# An Antibody Fv Against a Pirin C-Terminal Domain Protein

The target was a pirin C-terminal domain-containing protein from Gammaproteobacteria, or possibly a single domain of it.

Target sequence: MRKTFEFEVKGHNVKITNSWFSGAKLYVNGDLKDTDKTRVARGDVALLATNLGEAGFLQIKPLSTPFTVEMDAYLVVGNNSEHVYSSHKQLNQ

The binder was an antibody Fv with these starting sequences: VH: QVQLQESGAELVRPGASVKLSCKASGYTFTHYIMNWVKQRPGQGLEWIGNIFPFKGRINYNQKFKDKATLTVDKSSNTAYIQLSSPTSEDSAVYYCTREDYGFRYWGQGTTLTVSA VL: DIQLTQSPALMSASPGEKVTMTCSASSSVGYIYWYQQKPRSSPKPWIYLTSNLASGVPARFSGSGSGTSYSLTISSMEAEDAATYYCQQGSSSPYTFGGGTKLELK

The two are predicted to dock like this:
């Protein structure tokens, strides 16, 4: 099973793919930035991350459910962390 | 003022393990992936691998997985590459480079010479 | 692995000439990066995300392309442009570089 998550943050195109055999892969503007092969994610650890230059530090917190995986993304700038994407929650934007 | 300061030139005998360093300054060390690139004299560039200090993730080019060991010391903002069992094929300039939009910041390079 | 093939491997140009060099990928990539390297120096970022000039790069340089076909163009050759140029992809691990195009002043 393979699932793809796509969103934009501060002008950057972000794509996350997740599969049983390849694990999770984080792409920014088509470049592979990070990978993670954790089998069960609890939603509280940034298992994928990358810097978006001056825009900030992007953190991805995967959450495993019995049937699929969900993704939450946070953009860290200085001491602030903003929830910028969720595949399973509605965000106030 | 991002700076990557690499260790000095090394001359080693075949088989004698060597460890090269790259000290980073001017940015948050844990937030950026550090890459290592090899360049043999008169030849092109080869990506060896990278290390992400934030989570300790290491990716190797399969060509180098039995040759190179990447580590970091977060307390000193320093990245290391250790080369095992060096041969003449390992004689090259080794660069550390920080990824941002591509390989944006480069160290000055460390020349490694493996004696015959 | 994504192989990047640069053409030509070696070229010469007189001051004022238009220069175009190419970088072909063995499979589709998102963006290409270009680096300039002169003897005894580290590579310098030159073009990022296919078409954006790095800081300090003269406006006579441009980059273009998509998919598997990319190019670097100098609208009017200057003596200081003599160098080796490398393309690089970060879409797939391992990251790979082209073999380089050495540009000489004629």
């Amino acid at each position: 099973m393979r699932k793809t998550f796509e969103f934009e943050v501060k002008g950057h195109n972000v794509k996350i793919t997740n599969s049983w055999f390849s694990g999770a892969k984080l792409y920014v503007n088509g470049d592979l930035k990070d990978t993670d092969k954790t089998r069960v994610a609890r939603g509280d650890v940034a298992l994928l991350a990358t810097n978006l230059g001056e825009a900030g530090f992007l953190q991805i917190k995967p959450l495993s459910t019995p049937f699929t995986v969900e993704m939450d993304a946070y953009l860290v700038v200085g001491n602030n962390s903003e929830h910028v994407y969720s595949s399973h929650k509605q965000l106030n934007q | 003022q991002v700076q990557l300061q690499e260790s000095g030139a090394e001359l080693v005998r075949p088989g004698a393990s060597v460890k090269l360093s790259c000290k980073a300054s001017g940015y948050t060390f844990t937030h950026y992936i550090m890459n290592w690139v090899k360049q043999r004299p008169g030849q092109g560039l080869e990506w060896i691998g990278n290390i992400f200090p934030f989570k300790g993730r290491i990716n190797y080019n399969q060509k180098f997985k039995d040759k190179a060991t990447l580590t970091v010391d977060k307390s000193s903002n320093t990245a290391y590459i250790q080369l095992s069992s060096p041969t003449s094929e390992d004689s090259a300039v080794y660069y550390c480079t920080r990824e941002d939009y591509g390989f944006r910041y480069w160290g000055q390079g460390t020349t490694l010479t493996v004696s015959a | 692995d994504i192989q990047l093939t640069q053409s030509p491997a070696l070229m010469s140009a007189s001051p004022g000439e238009k220069v175009t060099m190419t970088c072909s990928a063995s499979s589709s990539v998102g963006y290409i990066y270009w680096y300039q390297q002169k003897p005894r120096s580290s590579p310098k970022p030159w073009i990022y995300l296919t078409s954006n000039l790095a800081s300090g790069v003269p406006a006579r340089f441009s980059g273009s392309g998509s998919g598997t076909s990319y190019s670097l163009t100098i609208s009017s050759m200057e003596a200081e442009d003599a160098a080796t140029y490398y393309c690089q992809q970060g879409s797939s691990s391992p990251y790979t570089f082209g073999g380089g195009t050495k540009l000489e002043l004629k």

The site lay mostly on strands. It combined a largely polar, charged stretch from Asn29 to Asp36 with a hydrophobic patch formed by Ala46 to Ala49 and Phe57, bordered by Asn51. Numbering is sequential along each chain. Binder residues are marked VH or VL, and unmarked residues belong to the target.

Every structure and every shift in binding came from computation, not measurement. In each trial, a script made substitutions in the best design so far, called the reference.

## CDR-H1 and the third loops

Trial 1 changed VH histidine 31, which rested against Phe57, to asparagine. Predicted binding resembled that of the reference, which was kept. Asparagine met Phe57 too, suggesting that this contact did not require a ring.

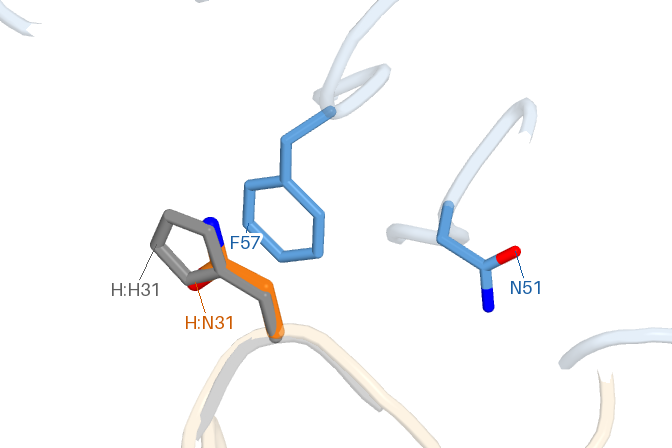
VH histidine 31 (gray) to asparagine (orange), with target Asn51 and Phe57 (blue). In every panel, a dashed line is a polar contact in that particular model; some don't hold up in repeat predictions, and the text doesn't count them.

Trial 2 repeated that substitution and added VH glycine 102 to isoleucine, at a CDR-H3 position with no lasting target contact. The pair was predicted to make a weaker binder and was dropped. Isoleucine found no steady partner either, although VL Leu49 now touched Asn29. Since asparagine alone had been neutral, isoleucine was the likely cause, perhaps because the loop needed glycine's small size or flexibility.

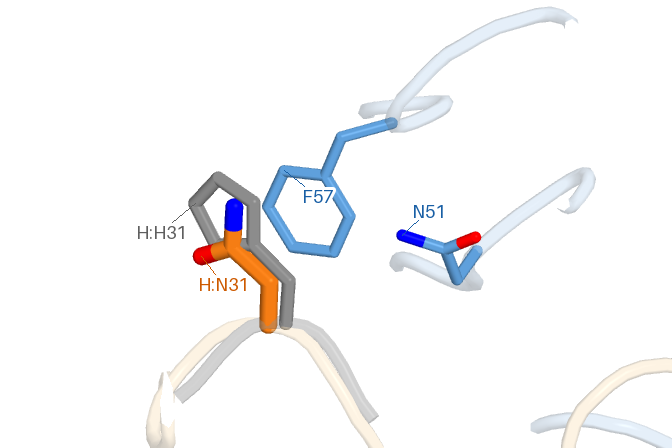
VH histidine 31 to asparagine in trial 2, beside target Asn51 and Phe57.

Trial 3 paired VH histidine 31 to asparagine with VL glycine 90 to proline. The glycine, in CDR-L3, shared a backbone-to-backbone hydrogen bond with Leu32. These substitutions strengthened predicted binding, and both entered the reference. Proline kept the bond and packed against Asp31; elsewhere, VH Phe54 reached Gln59 and VH Arg57 lost its bond to the Lys33 backbone. Given trial 1, proline probably supplied the gain, adding surface and perhaps steadying the loop in its bonding shape.

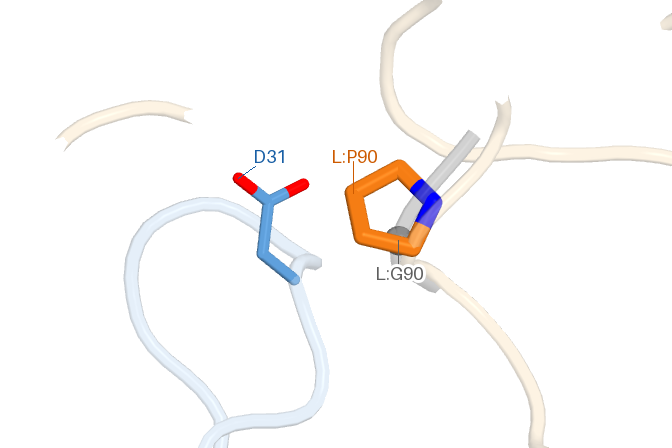
VL glycine 90 to proline, beside target Asp31.

Trial 4 changed VL serine 91, which only grazed Tyr27, Gly30 and Leu32, to arginine. Modelling indicated a far weaker interface, and the variant was discarded. It could not be placed reliably on the target, so its contacts were unknown. A long, charged side chain may have been hard to accommodate beside the backbone pairing with Leu32.

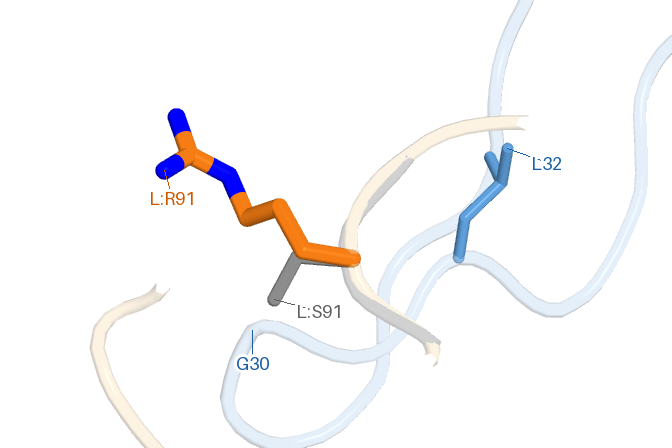
VL serine 91 to arginine, overlaid on the earlier design's pose, with target Gly30 and Leu32.

Trial 5 changed VH tyrosine 32, which lay against Asn51 and hydrogen-bonded to it, to alanine. Predicted affinity went down, so tyrosine stayed. Alanine made no persistent contact, presumably because a methyl group could not span the distance that the ring had covered.

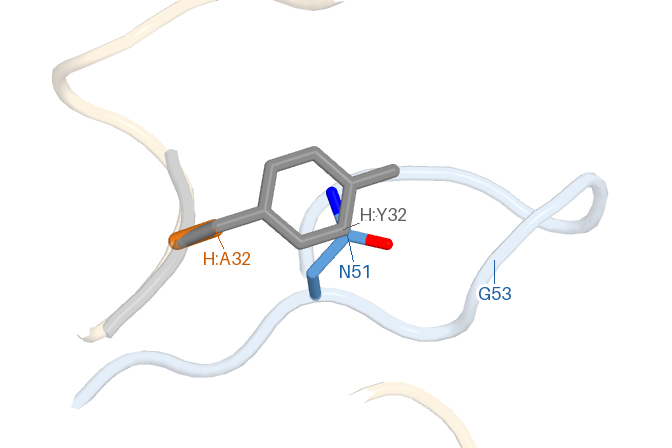
VH tyrosine 32 to alanine, near target Asn51 and Gly53.

Trial 6 combined VH asparagine 31 to phenylalanine with VH glutamate 99 to aspartate. The former residue touched Phe57, and the latter formed a salt bridge with Lys33. The pair was expected to make binding weaker and was not kept. Both interactions survived, so the contacts did not explain the loss.

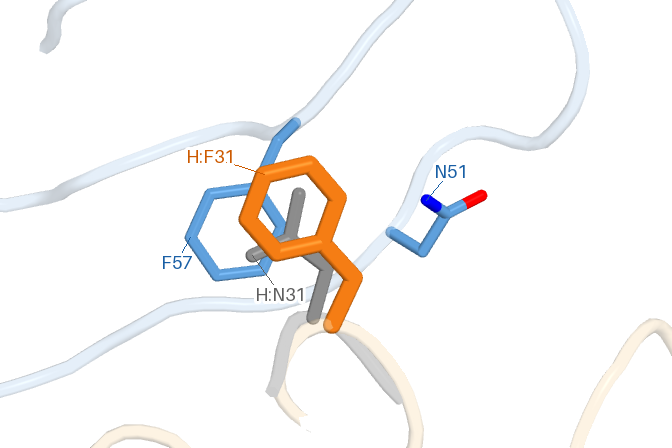
VH asparagine 31 to phenylalanine, with target Asn51 and Phe57.

Trial 7 changed VH asparagine 31 to tyrosine and VH tyrosine 32 to phenylalanine, at the contacts with Phe57 and Asn51 respectively. Computed binding trailed that of the reference, which stood. Both rings packed against those same partners, but the hydrogen bond to Asn51 disappeared with the hydroxyl. Either that loss or the added bulk at VH position 31 could have mattered.

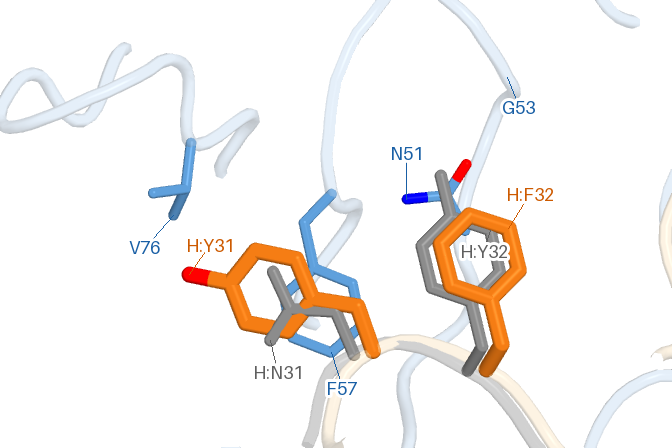
VH asparagine 31 to tyrosine and tyrosine 32 to phenylalanine, with target Asn51, Gly53, Phe57 and Val76.

## The hydrophobic patch and Asp34

Trial 8 changed VH phenylalanine 52 to asparagine and VH phenylalanine 54 to leucine. Both CDR-H2 rings lay against Ala49 and Phe57, the first also meeting Asp34 and the second Ala46 and Gln59. The swap was predicted to leave a far weaker binder and was rejected. No dependable model of the complex emerged. Broad aromatic faces probably suited this patch, though the roles of the two rings could not be separated.

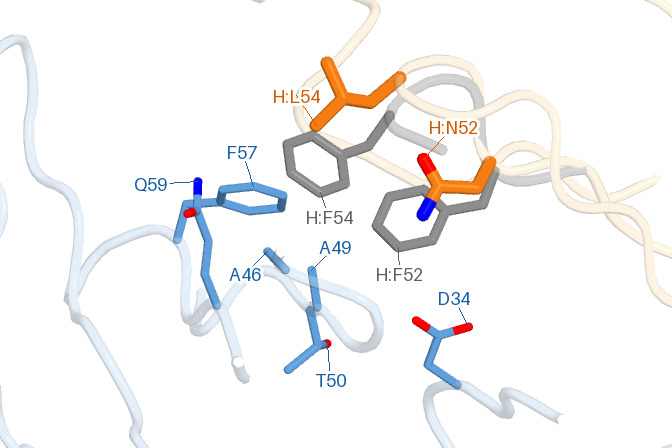
VH phenylalanine 52 to asparagine and phenylalanine 54 to leucine, overlaid on the earlier design's pose, with target Asp34, Ala46, Ala49, Phe57 and Gln59.

Trial 9 changed VH lysine 55 to phenylalanine and VL tyrosine 95 to arginine. The lysine lay against Asp34 in a salt bridge and hydrogen-bonded to the backbones of Thr35 and Leu47, while the tyrosine bonded to the Leu32 backbone. The substitutions strengthened predicted binding, and both were carried forward.

Phenylalanine covered Ala46, Leu47, Leu48 and Ala49, and arginine preserved the bond to Leu32. VH Arg57 took over the Leu47 backbone bond and touched Thr35, VH Tyr101 bonded to Asn29, and VH Phe54 withdrew from Ala46, Ala49 and Gln59. Burying nonpolar surface while a neighbor assumed some of lysine's polar work was a plausible explanation, but neither substitution was tested alone.

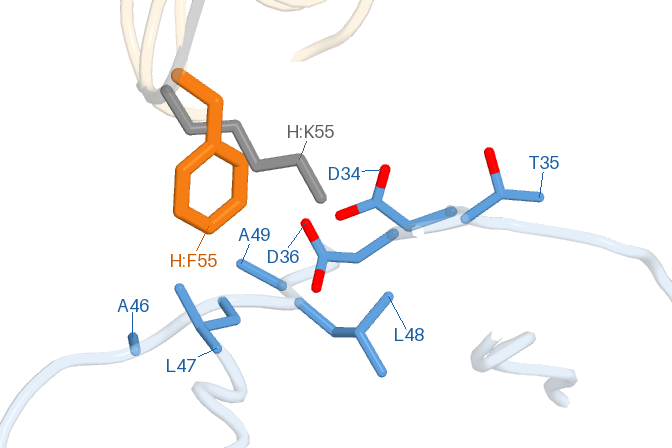
VH lysine 55 to phenylalanine, with target Asp34 to Asp36 and Ala46 to Ala49.

Trial 10 changed VH isoleucine 33, which merely brushed Lys33, to tyrosine. The modelled interface became stronger, and this variant became the reference. Tyrosine packed against Asp34 and hydrogen-bonded to it, although VH Tyr101 stopped packing against His12. Its longer reach and hydroxyl probably let an underused position engage the aspartate that VH Lys55 had once held.

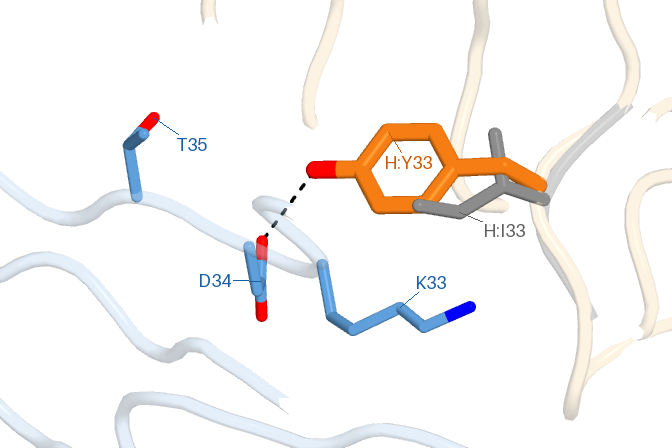
VH isoleucine 33 to tyrosine, with target Lys33, Asp34 and Thr35.

## Around Asn51 and Phe57

Trial 11 changed VH tyrosine 32, the partner of Asn51, to histidine, and VL serine 93, in faint contact with Leu32, to valine. Predicted affinity stayed about the same, and neither was adopted. Histidine packed against Asn51 without a hydrogen bond, while valine remained marginal. This suggested that a ring mattered more than the bond at VH position 32.

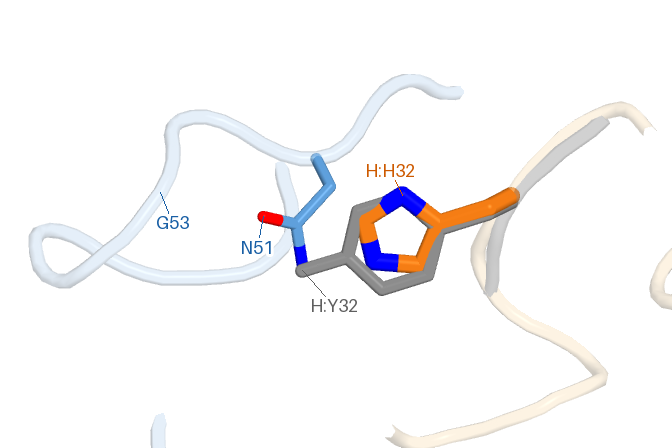
VH tyrosine 32 to histidine, near target Asn51 and Gly53.

Trial 12 changed VH asparagine 31, still against Phe57, to glutamine. This was expected to make little difference to binding, and asparagine stayed. The longer amide kept Phe57 and added packing and a hydrogen bond with Asn51. The new bond may only have repaid the cost of displacing water and ordering a flexible side chain.

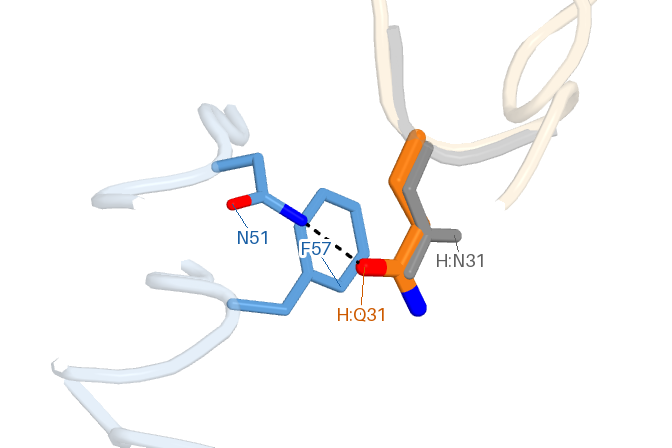
VH asparagine 31 to glutamine, with target Asn51 and Phe57.

Trial 13 changed VH phenylalanine 54, which touched Phe57, to leucine, and returned VL arginine 95, bonded to the Leu32 backbone, to tyrosine. Predicted binding fell far behind that of the reference, and both were discarded. Those contacts persisted, and tyrosine also packed against Leu32. VH Asn59 bonded to Thr35, while VH Glu99 gained a salt bridge with Lys33 but came close to the like-charged Asp31. Removing a positive charge near these acids may have hurt, as may losing the ring beside Phe57.

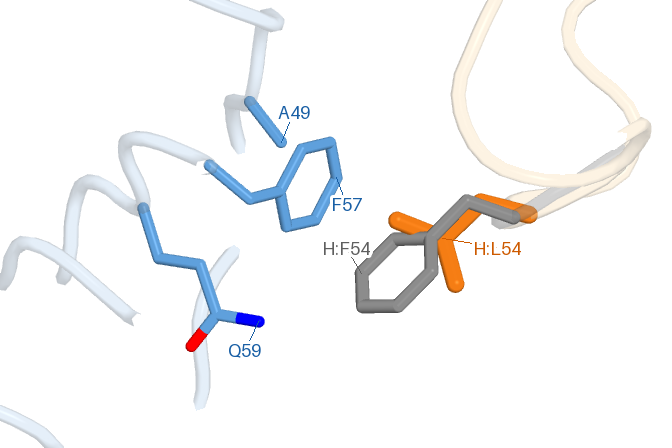
VH phenylalanine 54 to leucine, with target Ala49, Phe57 and Gln59.

Trial 14 changed VH phenylalanine 54, against Phe57, to tyrosine, and VH arginine 57 to lysine. The arginine formed salt bridges with Asp34 and Asp36, bonded to the Thr35 and Leu47 backbones, and lay along Thr35 and Asp36. The result was computed to be a far weaker binder and was set aside.

Tyrosine kept Phe57 and bonded to Gln59. Lysine retained Asp34 and the backbone bonds but lost Asp36 and the packing. Farther away, VH Tyr101 lost its bond to His12, and VL Tyr31 and VL Tyr33 ceased packing against Asn29 and Asp31 respectively. Lysine's compact charged tip probably could not span both aspartates as arginine's broad one had, though the added hydroxyl may also have shifted the fit.

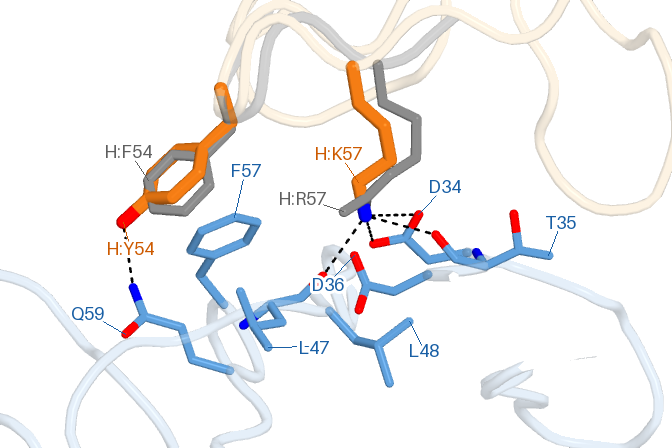
VH arginine 57 to lysine and phenylalanine 54 to tyrosine, with target Asp34 to Asp36, Leu47, Phe57 and Gln59.

## The flanks at Asp31 and Asn51

Trial 15 changed VL tyrosine 33 to proline and VL serine 91 to aspartate. The tyrosine packed and hydrogen-bonded with Asp31, whereas the serine skimmed Tyr27, Gly30 and Leu32. The pair left predicted binding essentially unchanged and was not retained.

Proline had no stable contact, but aspartate bonded to Tyr27 and, through its own backbone, to Lys25. VH Asn31 bonded to Asn51, and VH Asp100 paired with Lys33 while approaching the like-charged Asp31. VH Arg57 lost its packing, and VH Tyr101 its bond to His12. Gains and losses may have cancelled.

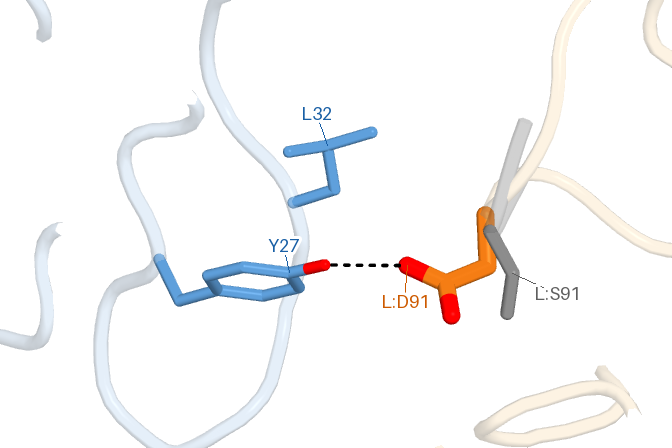
VL serine 91 to aspartate, with the old binder overlaid on the new pose, near target Tyr27 and Leu32.

Trial 16 changed VH tyrosine 32, packed and bonded to Asn51, to tryptophan. The modelled interface was about as strong as before, so tyrosine remained. Tryptophan lay against Asn51 and Gly53 without the hydrogen bond, and VH Asn59 bonded to Thr35. Again, ring packing appeared sufficient here.

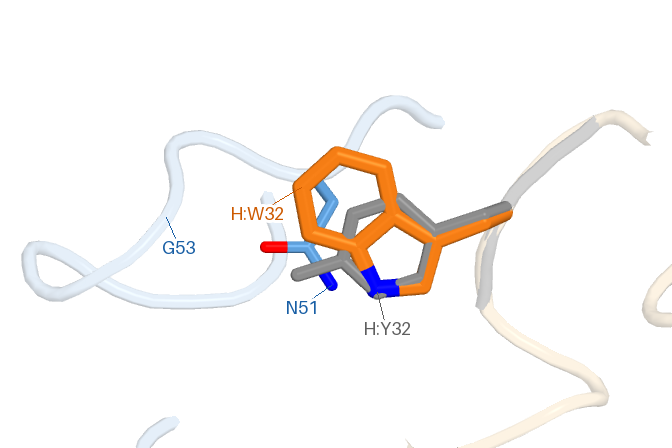
VH tyrosine 32 to tryptophan, near target Asn51 and Gly53.

Trial 17 changed VL tyrosine 31, which leaned on Asn29, to aspartate, and VL tyrosine 33, packed and bonded to target Asp31, to phenylalanine. Binding was expected to be far weaker, and the reference stood. The new aspartate lost Asn29 and sat close to target Asp31, while phenylalanine kept the packing but not the bond. Charge repulsion was a likely contributor, especially as trial 15 had tolerated losing VL Tyr33, but neither trial isolated a single substitution.

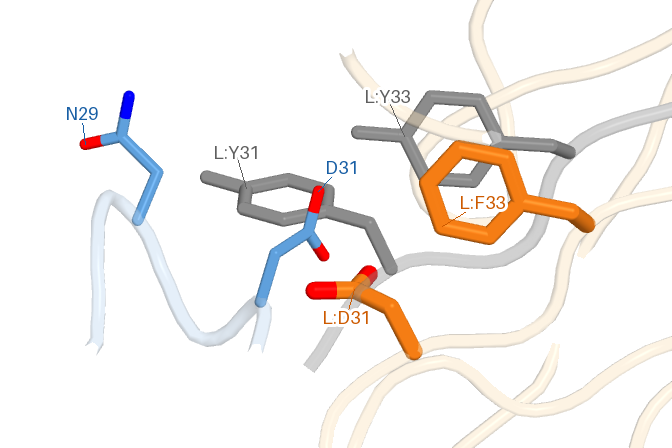
VL tyrosine 31 to aspartate and tyrosine 33 to phenylalanine, with target Asn29 and Asp31.

## The whole interface

The best design overall came from trial 10. It carried VH Asn31, VH Tyr33, VH Phe55, VL Pro90 and VL Arg95, and was predicted to bind far better than the starting design, with a confidently modelled interface.

Final sequences: VH: QVQLQESGAELVRPGASVKLSCKASGYTFTNYYMNWVKQRPGQGLEWIGNIFPFFGRINYNQKFKDKATLTVDKSSNTAYIQLSSPTSEDSAVYYCTREDYGFRYWGQGTTLTVSA VL: DIQLTQSPALMSASPGEKVTMTCSASSSVGYIYWYQQKPRSSPKPWIYLTSNLASGVPARFSGSGSGTSYSLTISSMEAEDAATYYCQQPSSSPRTFGGGTKLELK

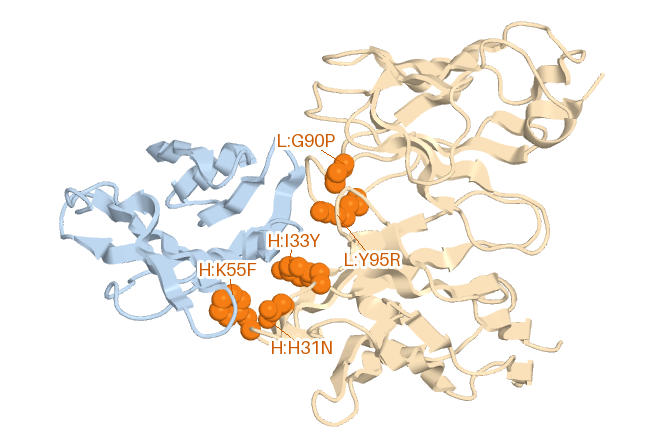
The final complex, with the target pale blue, the binder pale orange and side chains that differ from the start as orange spheres.

The predictions favored aromatic cover for the hydrophobic patch, supplied by phenylalanines at VH positions 52, 54 and 55. For the acidic strand they favored long hydrogen-bond donors, with VH Tyr33 at Asp34 and VH Arg57 spanning Asp34 and Asp36. The Leu32 backbone was best met by VL Pro90 and VL Arg95, while VL Tyr31, VL Tyr33 and VH Tyr101 held Asn29, Asp31 and His12 respectively. Several of these preferences rested on paired substitutions, and VH Tyr101 was never varied.

The edge was more permissive: VH position 31 accepted histidine, asparagine or glutamine, and VH position 32 accepted tyrosine, histidine or tryptophan. The predictions disfavored alanine at VH position 32, arginine at VL position 91 and probably isoleucine at VH position 102. They also went against variants that removed CDR-H2 rings, shortened VH Arg57 or set an acid at VL position 31 beside target Asp31. An extra hydrogen bond did not by itself ensure better predicted binding.